# Mutating a helical minibinder against a ketosteroid isomerase-related protein

An arginine on a surface helix was the most distinctive residue of this site, lying beside a patch of leucines and close to several lysines. The target was a ketosteroid isomerase-related protein from Bradyrhizobium, and the binder was a 90-residue minibinder.

Target sequence: MPSHVDLAKLFLNILGSGNLSSLKDIFSEDIRIEYPGLRAVTGSGKVVLLLKRIFSQFETLRFEALDFIQDGEKLCVTWKNDGRLKTGDAFRNEGATVLHIKNGAIDYVSDYFKYDRKDTQP

Starting design: NNKIMALLKLLVYDALLEIVDSDEPPENMEGFHSKEAKKEIKELKKELKKKGISKEEAREIFVKKMLENAKELGIKGVTKKVAERFAKEI

In silico complex, binder last:
Amino acid sequence: MPSHVDLAKLFLNILGSGNLSSLKDIFSEDIRIEYPGLRAVTGSGKVVLLLKRIFSQFETLRFEALDFIQDGEKLCVTWKNDGRLKTGDAFRNEGATVLHIKNGAIDYVSDYFKYDRKDTQP
Amino acid sequence: NNKIMALLKLLVYDALLEIVDSDEPPENMEGFHSKEAKKEIKELKKELKKKGISKEEAREIFVKKMLENAKELGIKGVTKKVAERFAKEI
Repeated sequence: MPSHVDLAKLFLNILGSGNLSSLKDIFSEDIRIEYPGLRAVTGSGKVVLLLKRIFSQFETLRFEALDFIQDGEKLCVTWKNDGRLKTGDAFRNEGATVLHIKNGAIDYVSDYFKYDRKDTQP
Repeated sequence: NNKIMALLKLLVYDALLEIVDSDEPPENMEGFHSKEAKKEIKELKKELKKKGISKEEAREIFVKKMLENAKELGIKGVTKKVAERFAKEI
């Protein structure tokens, strides 16, 4: 079975890949996501749909995982990212993602961002 | 055509998000309500005119993609009739 760290790395890698449908393979059916500024969303199909909408704005996007802090089923991964919006503008952010992982599947995601939307364009 | 296809993809996701966020059955929905979708529709119309691509062709692509994504993601109640109602705003 993949480690919690391996799942966190795979999650971030998929977000940067443009193949977000594969998230259903690592999400539980009743996964819950809390994304900044939005109501919480539950259900793997709904969560994948939301992430597809959010990440469709990027032409390229790449995550670098920094620190992993694990206690039982909970894992916090800190990261930074950079890329290019489809508008052509450069993009970057930094943040932390809290994951709950049970039985080899992610059943909770909560994102915390360092920069607000207006400050993500260097 | 890459820009047109990207806008159609965004509109498909917006339509499906309105469906999953609504308390109404999909068959009762009249179409897009979000400000983001309205902006995307305006931009799509501009690009279609610029490239000389028919609205009818764009609507057909939208309907096909909406049905495919709904099936892939397990989103119920998305019939061709529902997809065509959203497509009318294109």

That arginine, target Arg53, was met by helices 1 and 2 of the starting design, while helices 1 and 3 touched target Leu49. Nothing was measured at the bench: every structure and outcome here was a computational prediction.

## 1. Leu17Met

Binder Leu17, in helix 1, rested against target Leu49, Leu50 and Arg53. In the presence of Leu17Met, predicted binding appeared diminished, and leucine stayed. Of those partners, methionine kept only Leu49. The flexible chain probably filled the patch less well, a loss that a new salt bridge from binder Asp21 to target Lys46 did not offset.

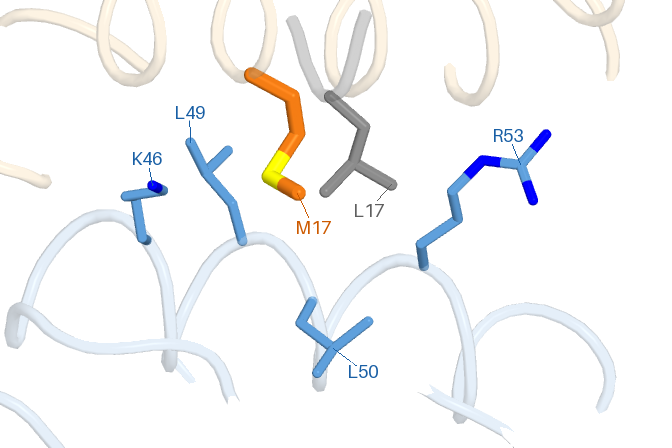
Leu17Met, with the old side chain in gray, the new one in orange, and target Lys46, Leu49, Leu50 and Arg53 in blue. The close-ups each come from a single predicted structure, whose polar contacts are dashed; only those that persist from model to model count as bonds in the text.

## 2. Glu40Lys

Binder Glu40, in helix 2, formed a salt bridge with target Arg53. With Glu40Lys, the binder was predicted to grip the target worse, and the mutation was dropped. Lysine put a positive charge near the arginine, and binder Leu10 lost its contact there. Repulsion was the likely cause.

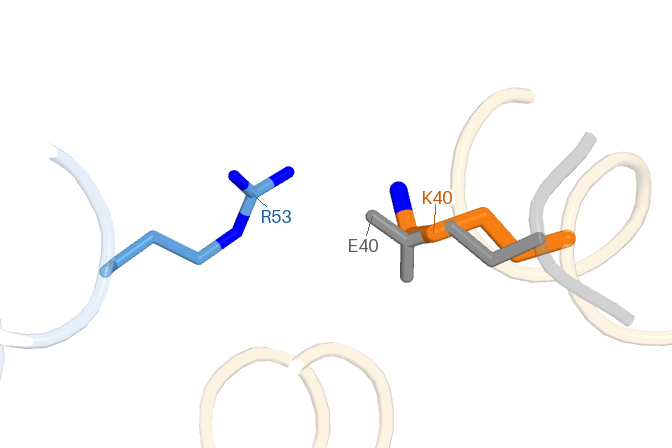
Glu40Lys beside target Arg53.

## 3. Glu72His

Binder Glu72, in helix 3, was hydrogen-bonded to target Ser21. Computed affinity worsened sharply with Glu72His, so glutamate remained. Histidine also bonded to Ser21, leaving the drop unexplained by the contacts, though losing a negative charge near a basic surface may have mattered.

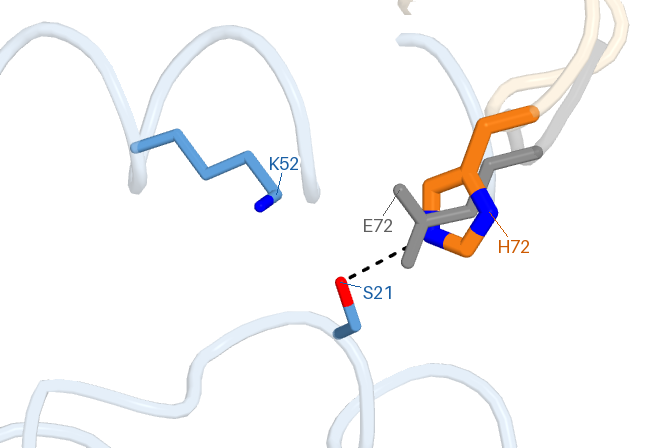
Glu72His with target Ser21 and Lys52.

## 4. Leu16Phe

Binder Leu16, in helix 1, lay against target Leu49. The Leu16Phe mutant was expected to bind far less tightly than the best design so far, still the starting sequence. It could not be placed reliably on the target, perhaps because the ring needed more room than the leucine had occupied.

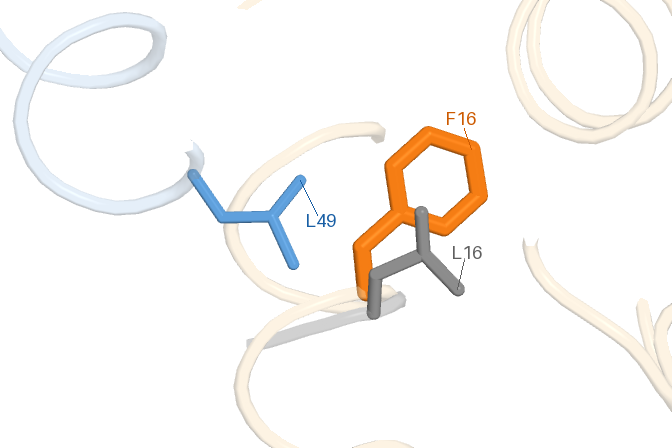
Leu16Phe and target Leu49.

## 5. Leu10Asp

Binder Leu10, in helix 1, leaned on target Arg53. In the presence of Leu10Asp, modelled binding appeared greatly enhanced, and this mutant became the best design so far. Aspartate kept the packing while adding a salt bridge to Arg53 and a hydrogen bond to target Ser56. A carboxylate apparently suited this polar end of the site better than a hydrocarbon, even though binder Lys9 now sat near the like-charged target Lys86.

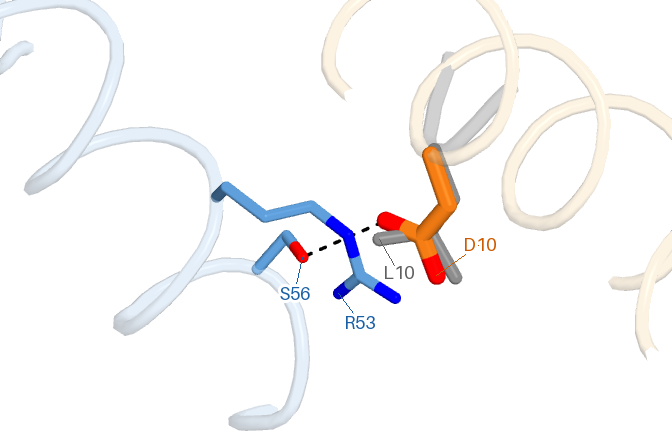
Leu10Asp with target Arg53 and Ser56.

## 6. Leu73His

In the design carrying Asp10, binder Leu73 of helix 3 touched target Val48, Leu49 and Lys52. With Leu73His, the binder was predicted to grip better, and the double mutant became the best design so far. Histidine kept those neighbours, reached target Gly45, and hydrogen-bonded to the Gly45 backbone and to Lys52. Salt bridges also appeared from binder Asp21 to target Arg39 and from binder Glu72 to Lys52, while binder Val20 left Leu49. The gain plausibly came from a ring able both to pack and to hydrogen-bond, helped by the new charge pairs.

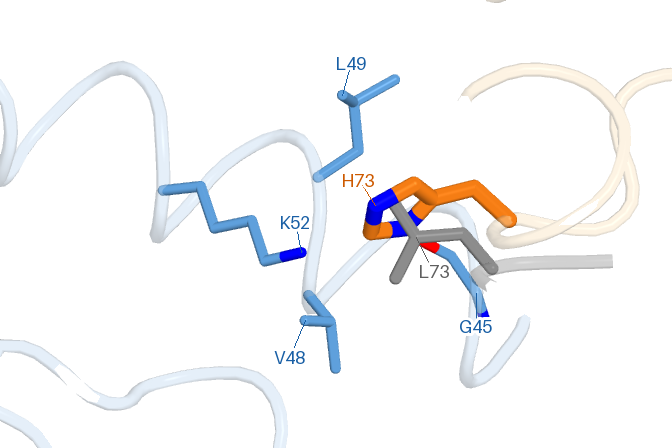
Leu73His among target Gly45, Val48, Leu49 and Lys52.

## 7. Asp14Ser

Binder Asp14, in helix 1, lay against target Arg53 and paired with its charge. Predicted affinity worsened with Asp14Ser, which was set aside. Serine made a hydrogen bond to the arginine, but binder Asp10 lost its packing and salt bridge there. A neutral hydroxyl seemed a poor substitute for the acid.

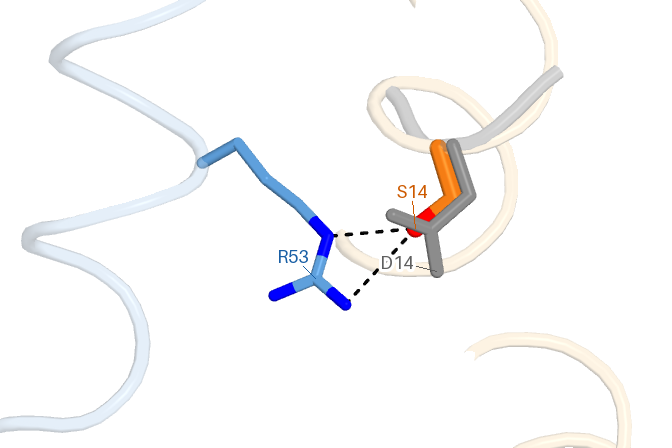
Asp14Ser next to target Arg53.

## 8. Val20Trp

Binder Val20, in helix 1, touched target Lys46. The Val20Trp mutant was expected to bind much less tightly than the best design so far and was discarded. Tryptophan still touched Lys46, but a backbone hydrogen bond between binder Asp21 and target Arg39 disappeared. The bulky indole may have disturbed the fit at this edge.

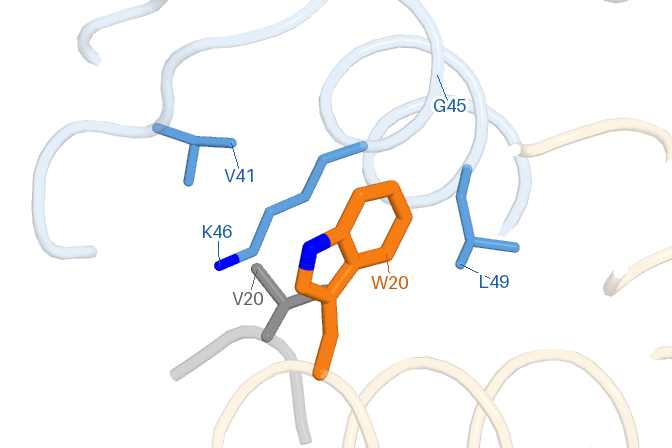
Val20Trp with target Val41, Gly45, Lys46 and Leu49.

## 9. Glu40Tyr

Binder Glu40 still paired with target Arg53. In the presence of Glu40Tyr, predicted binding appeared essentially unaffected, and the mutation was not adopted. Tyrosine only grazed the arginine. This salt bridge therefore seemed dispensable, possibly because binder Asp10 and Asp14 already engaged the same charge.

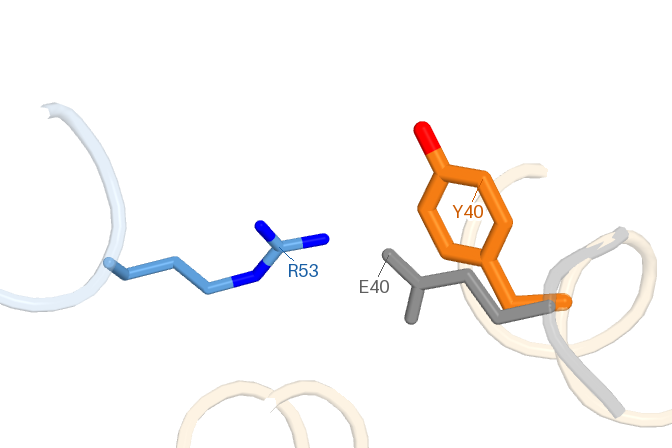
Glu40Tyr near target Arg53.

## 10. Leu17Pro

Binder Leu17 sat on target Leu49, Leu50 and Arg53. With Leu17Pro, the modelled grip was far worse, so leucine was retained. No dependable bound arrangement emerged. Proline lacks the amide hydrogen that a helix needs, and it probably distorted helix 1 as well as removing the leucine's packing.

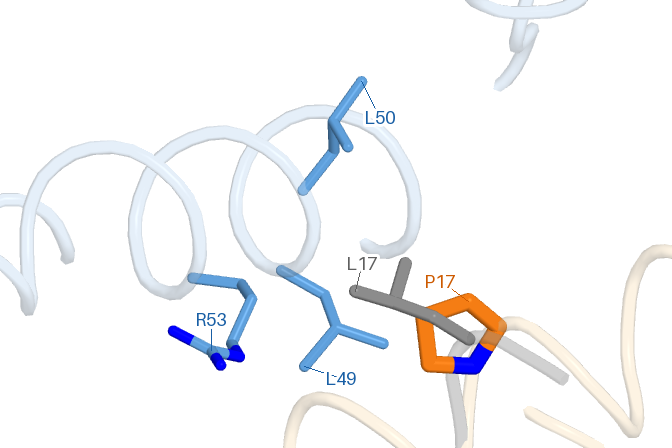
Leu17Pro laid onto the earlier design's pose, with target Leu49, Leu50 and Arg53.

## 11. Asp10Trp

Binder Asp10 held target Arg53 through packing and a salt bridge, and target Ser56 through a hydrogen bond. Computed affinity worsened greatly with Asp10Trp, and aspartate stayed. Tryptophan lay against Arg53 and target Gln57 but made neither polar bond. As with the original leucine, packing alone appeared to be worth much less here.

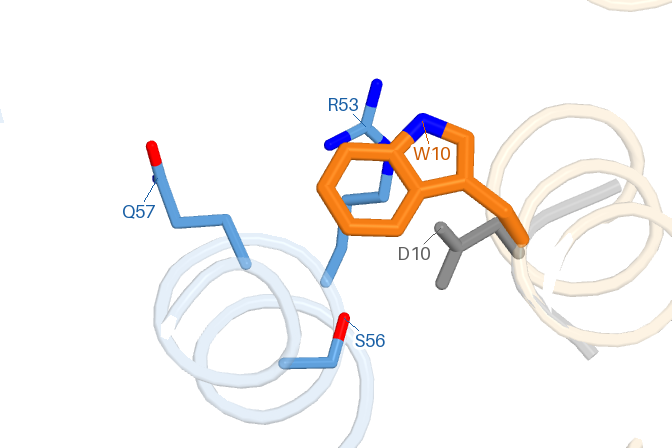
Asp10Trp with target Arg53, Ser56 and Gln57.

## 12. Leu11Val

Binder Leu11, in helix 1, had no lasting contact with the target. The Leu11Val mutant was expected to bind less tightly than the best design so far and was not kept. Valine made no regular contact either, yet binder Asp10 lost its salt bridge to target Arg53. Valine is a poorer helix former, so the effect may have passed through the binder's own structure.

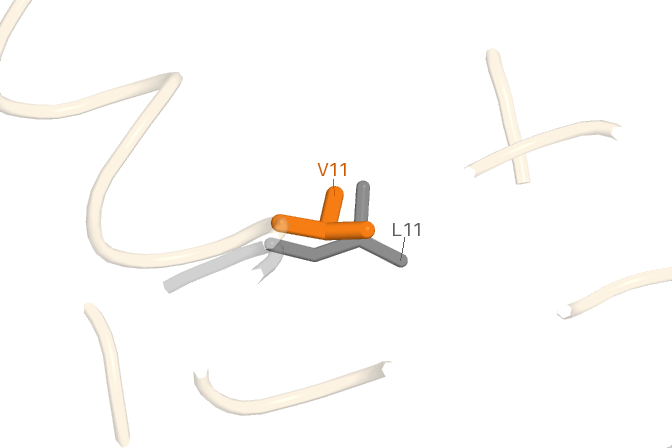
Leu11Val, with no target residue close enough to be drawn.

## 13. Leu17Ile

Binder Leu17 spanned target Leu49, Leu50 and Arg53. In the presence of Leu17Ile, predicted binding appeared greatly diminished, and the mutant was rejected. Isoleucine touched the same residues, and binder Val20 gained a contact with target Val41, so the contacts offered no clear explanation. Branching nearer the backbone might have spoiled the detailed fit.

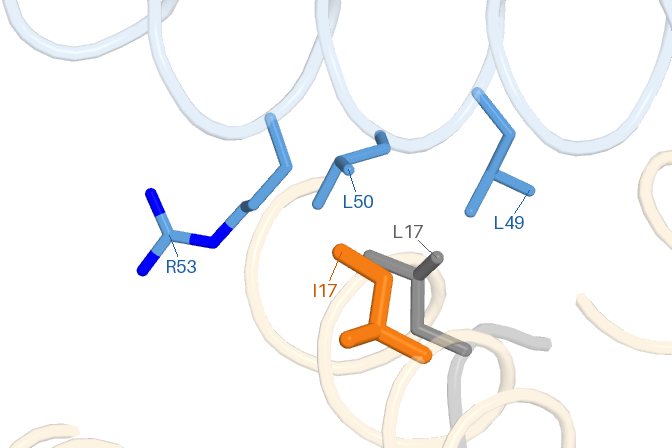
Leu17Ile against target Leu49, Leu50 and Arg53.

## 14. Tyr13Trp

Binder Tyr13, in helix 1, lay across target Leu49, Lys52 and Arg53. With Tyr13Trp, the binder was predicted to grip far worse, and tyrosine remained. Tryptophan reached the same partners, but the binder shifted on the target, and its Asp10 lost the bonds to Arg53 and Ser56. Making room for the larger ring probably pulled those polar groups out of alignment.

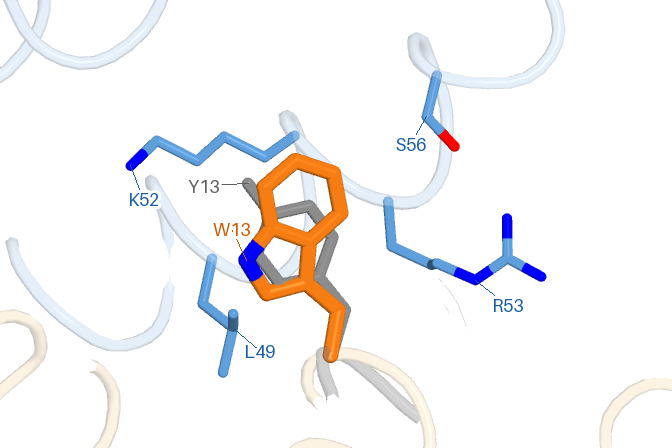
Tyr13Trp with target Leu49, Lys52, Arg53 and Ser56.

## 15. Glu40Gly

Glu40Gly removed the binder side chain that bridged from this helix 2 position to target Arg53. Predicted affinity was roughly maintained, and the best design so far did not change. Glycine had no persistent contact with the target, further suggesting that this glutamate added little.

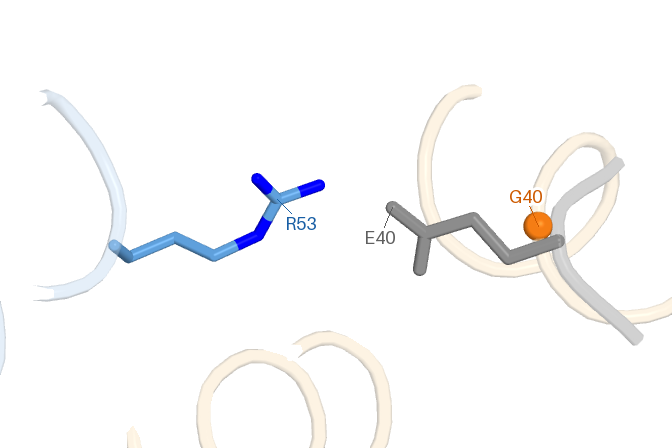
Glu40Gly and target Arg53.

## 16. Leu17Phe

Binder Leu17 covered target Leu49, Leu50 and Arg53. The Leu17Phe mutant was expected to bind far less tightly than the best design so far and went no further. Phenylalanine kept only Leu50, suggesting that a flat, rigid ring could not follow this surface. A new backbone hydrogen bond between binder Glu72 and target Lys24 did not compensate.

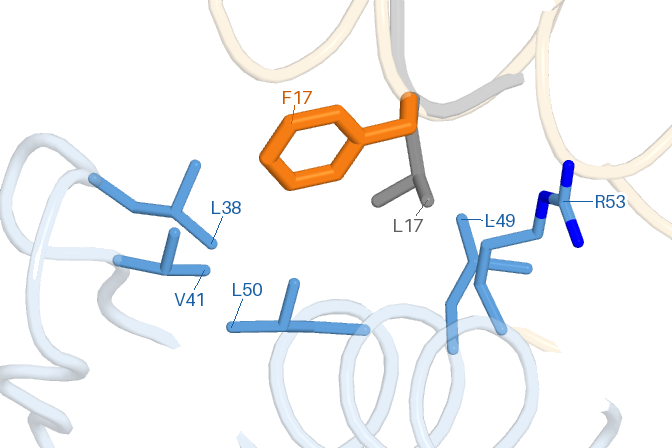
Leu17Phe with target Leu38, Val41, Leu49, Leu50 and Arg53.

## 17. Asp21Thr

Binder Asp21, in helix 1, made a salt bridge and a backbone hydrogen bond with Arg39 in a target loop. In the presence of Asp21Thr, modelled binding appeared strongly diminished, so aspartate stayed. Threonine merely brushed target Arg39 and Val41, and binder Asp10, Tyr13 and His73 lost contacts with target Ser56, Leu49 and Lys52, respectively, although His73 kept its hydrogen bonds. The link to the loop may thus have steadied the wider interface.

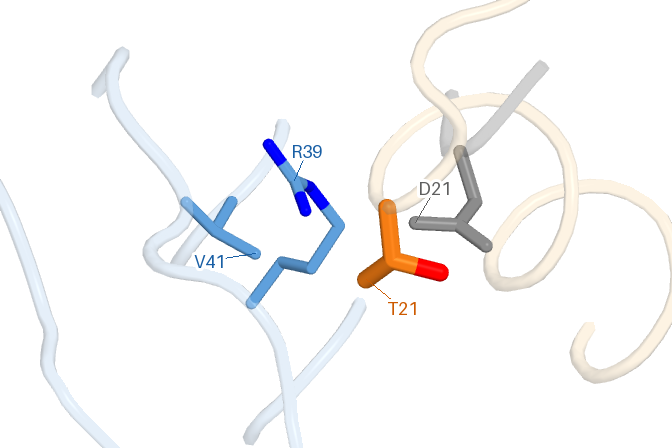
Asp21Thr near target Arg39 and Val41.

## 18. Asp14Gln

Binder Asp14 engaged target Arg53 through both packing and charge. With Asp14Gln, the predicted grip was much worse, and the mutation was dropped. Glutamine touched the arginine without a salt bridge, while binder Asp10 lost its packing on Arg53 and its hydrogen bond to target Ser56. Together with the serine mutant, this suggested that Asp14 supplied a needed charge and helped position Asp10.

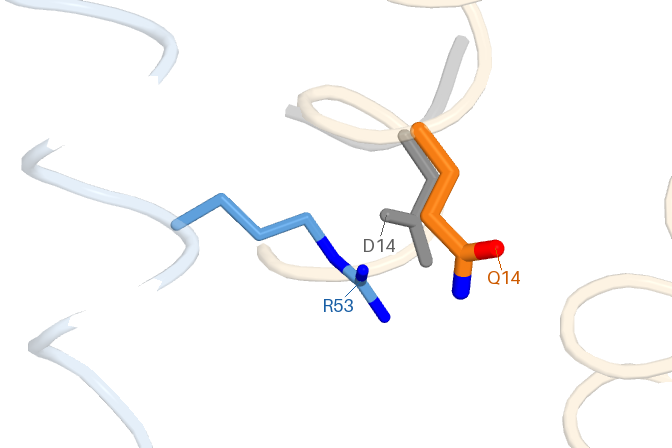
Asp14Gln beside target Arg53.

## 19. Tyr13Asp

The ring of binder Tyr13 rested on target Leu49, Lys52 and Arg53. Computed affinity worsened severely with Tyr13Asp, and tyrosine was kept. The mutant's position on the target was too uncertain to assign contacts. Despite the basic neighbours, a small acid apparently could not replace the ring's broad packing surface.

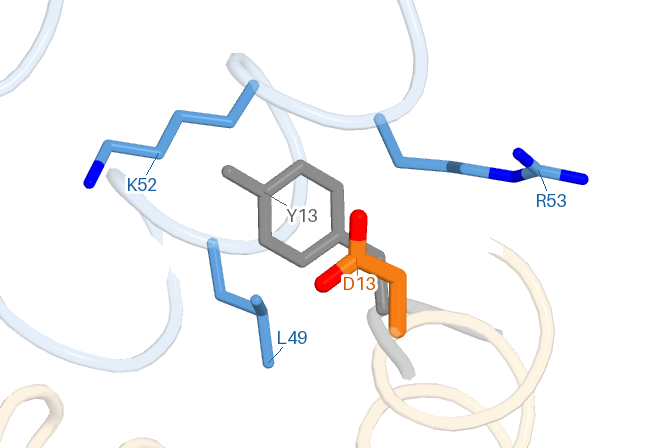
Tyr13Asp with target Leu49, Lys52 and Arg53.

## The resulting design

The best design overall carried Leu10Asp and Leu73His. It was predicted to bind far better than the starting design, and its interface was modelled with confidence.

Final sequence: NNKIMALLKDLVYDALLEIVDSDEPPENMEGFHSKEAKKEIKELKKELKKKGISKEEAREIFVKKMLENAKEHGIKGVTKKVAERFAKEI

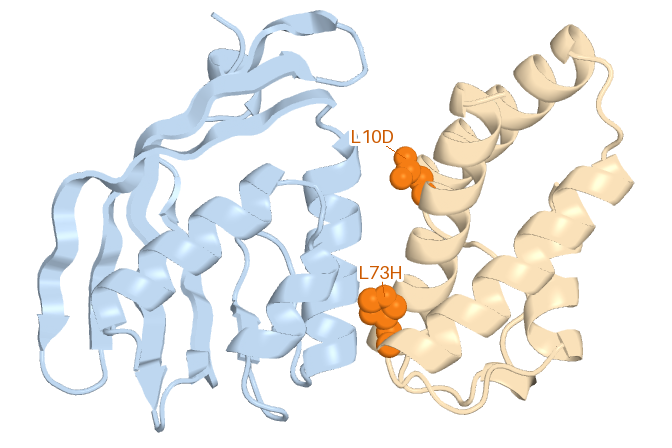
The whole final complex, with the target in pale blue, the binder in pale orange, and the side chains from Leu10Asp and Leu73His as orange spheres.

## What the target wanted from a binder

The predictions favored a closely fitted nonpolar centre bordered by acids. At the centre, binder Tyr13, Leu16 and Leu17 covered target Leu49 and its neighbours, and no replacement tried matched them. Beside them, binder position 73 did better with histidine, which combined packing with hydrogen bonds to target Gly45 and Lys52.

Around that centre, the predictions favored aspartate at binder positions 10 and 14 for target Arg53, aspartate at 21 for target Arg39, and glutamate at 72 near target Lys52. Binder Glu36 also paired with Arg53 in the final design but was never varied. Binder position 40 accepted neutral residues in the improved design, whereas lysine there hurt the starting one.

The changes to avoid, on these predictions, were a positive charge beside target Arg53, loss of the acids at binder positions 10, 14, 21 or 72, and larger rings at 13, 16, 17 or 20. So were a small acid in place of Tyr13 and a proline at 17. Even conservative swaps in helix 1, such as Leu17Ile and Leu11Val, weakened predicted binding.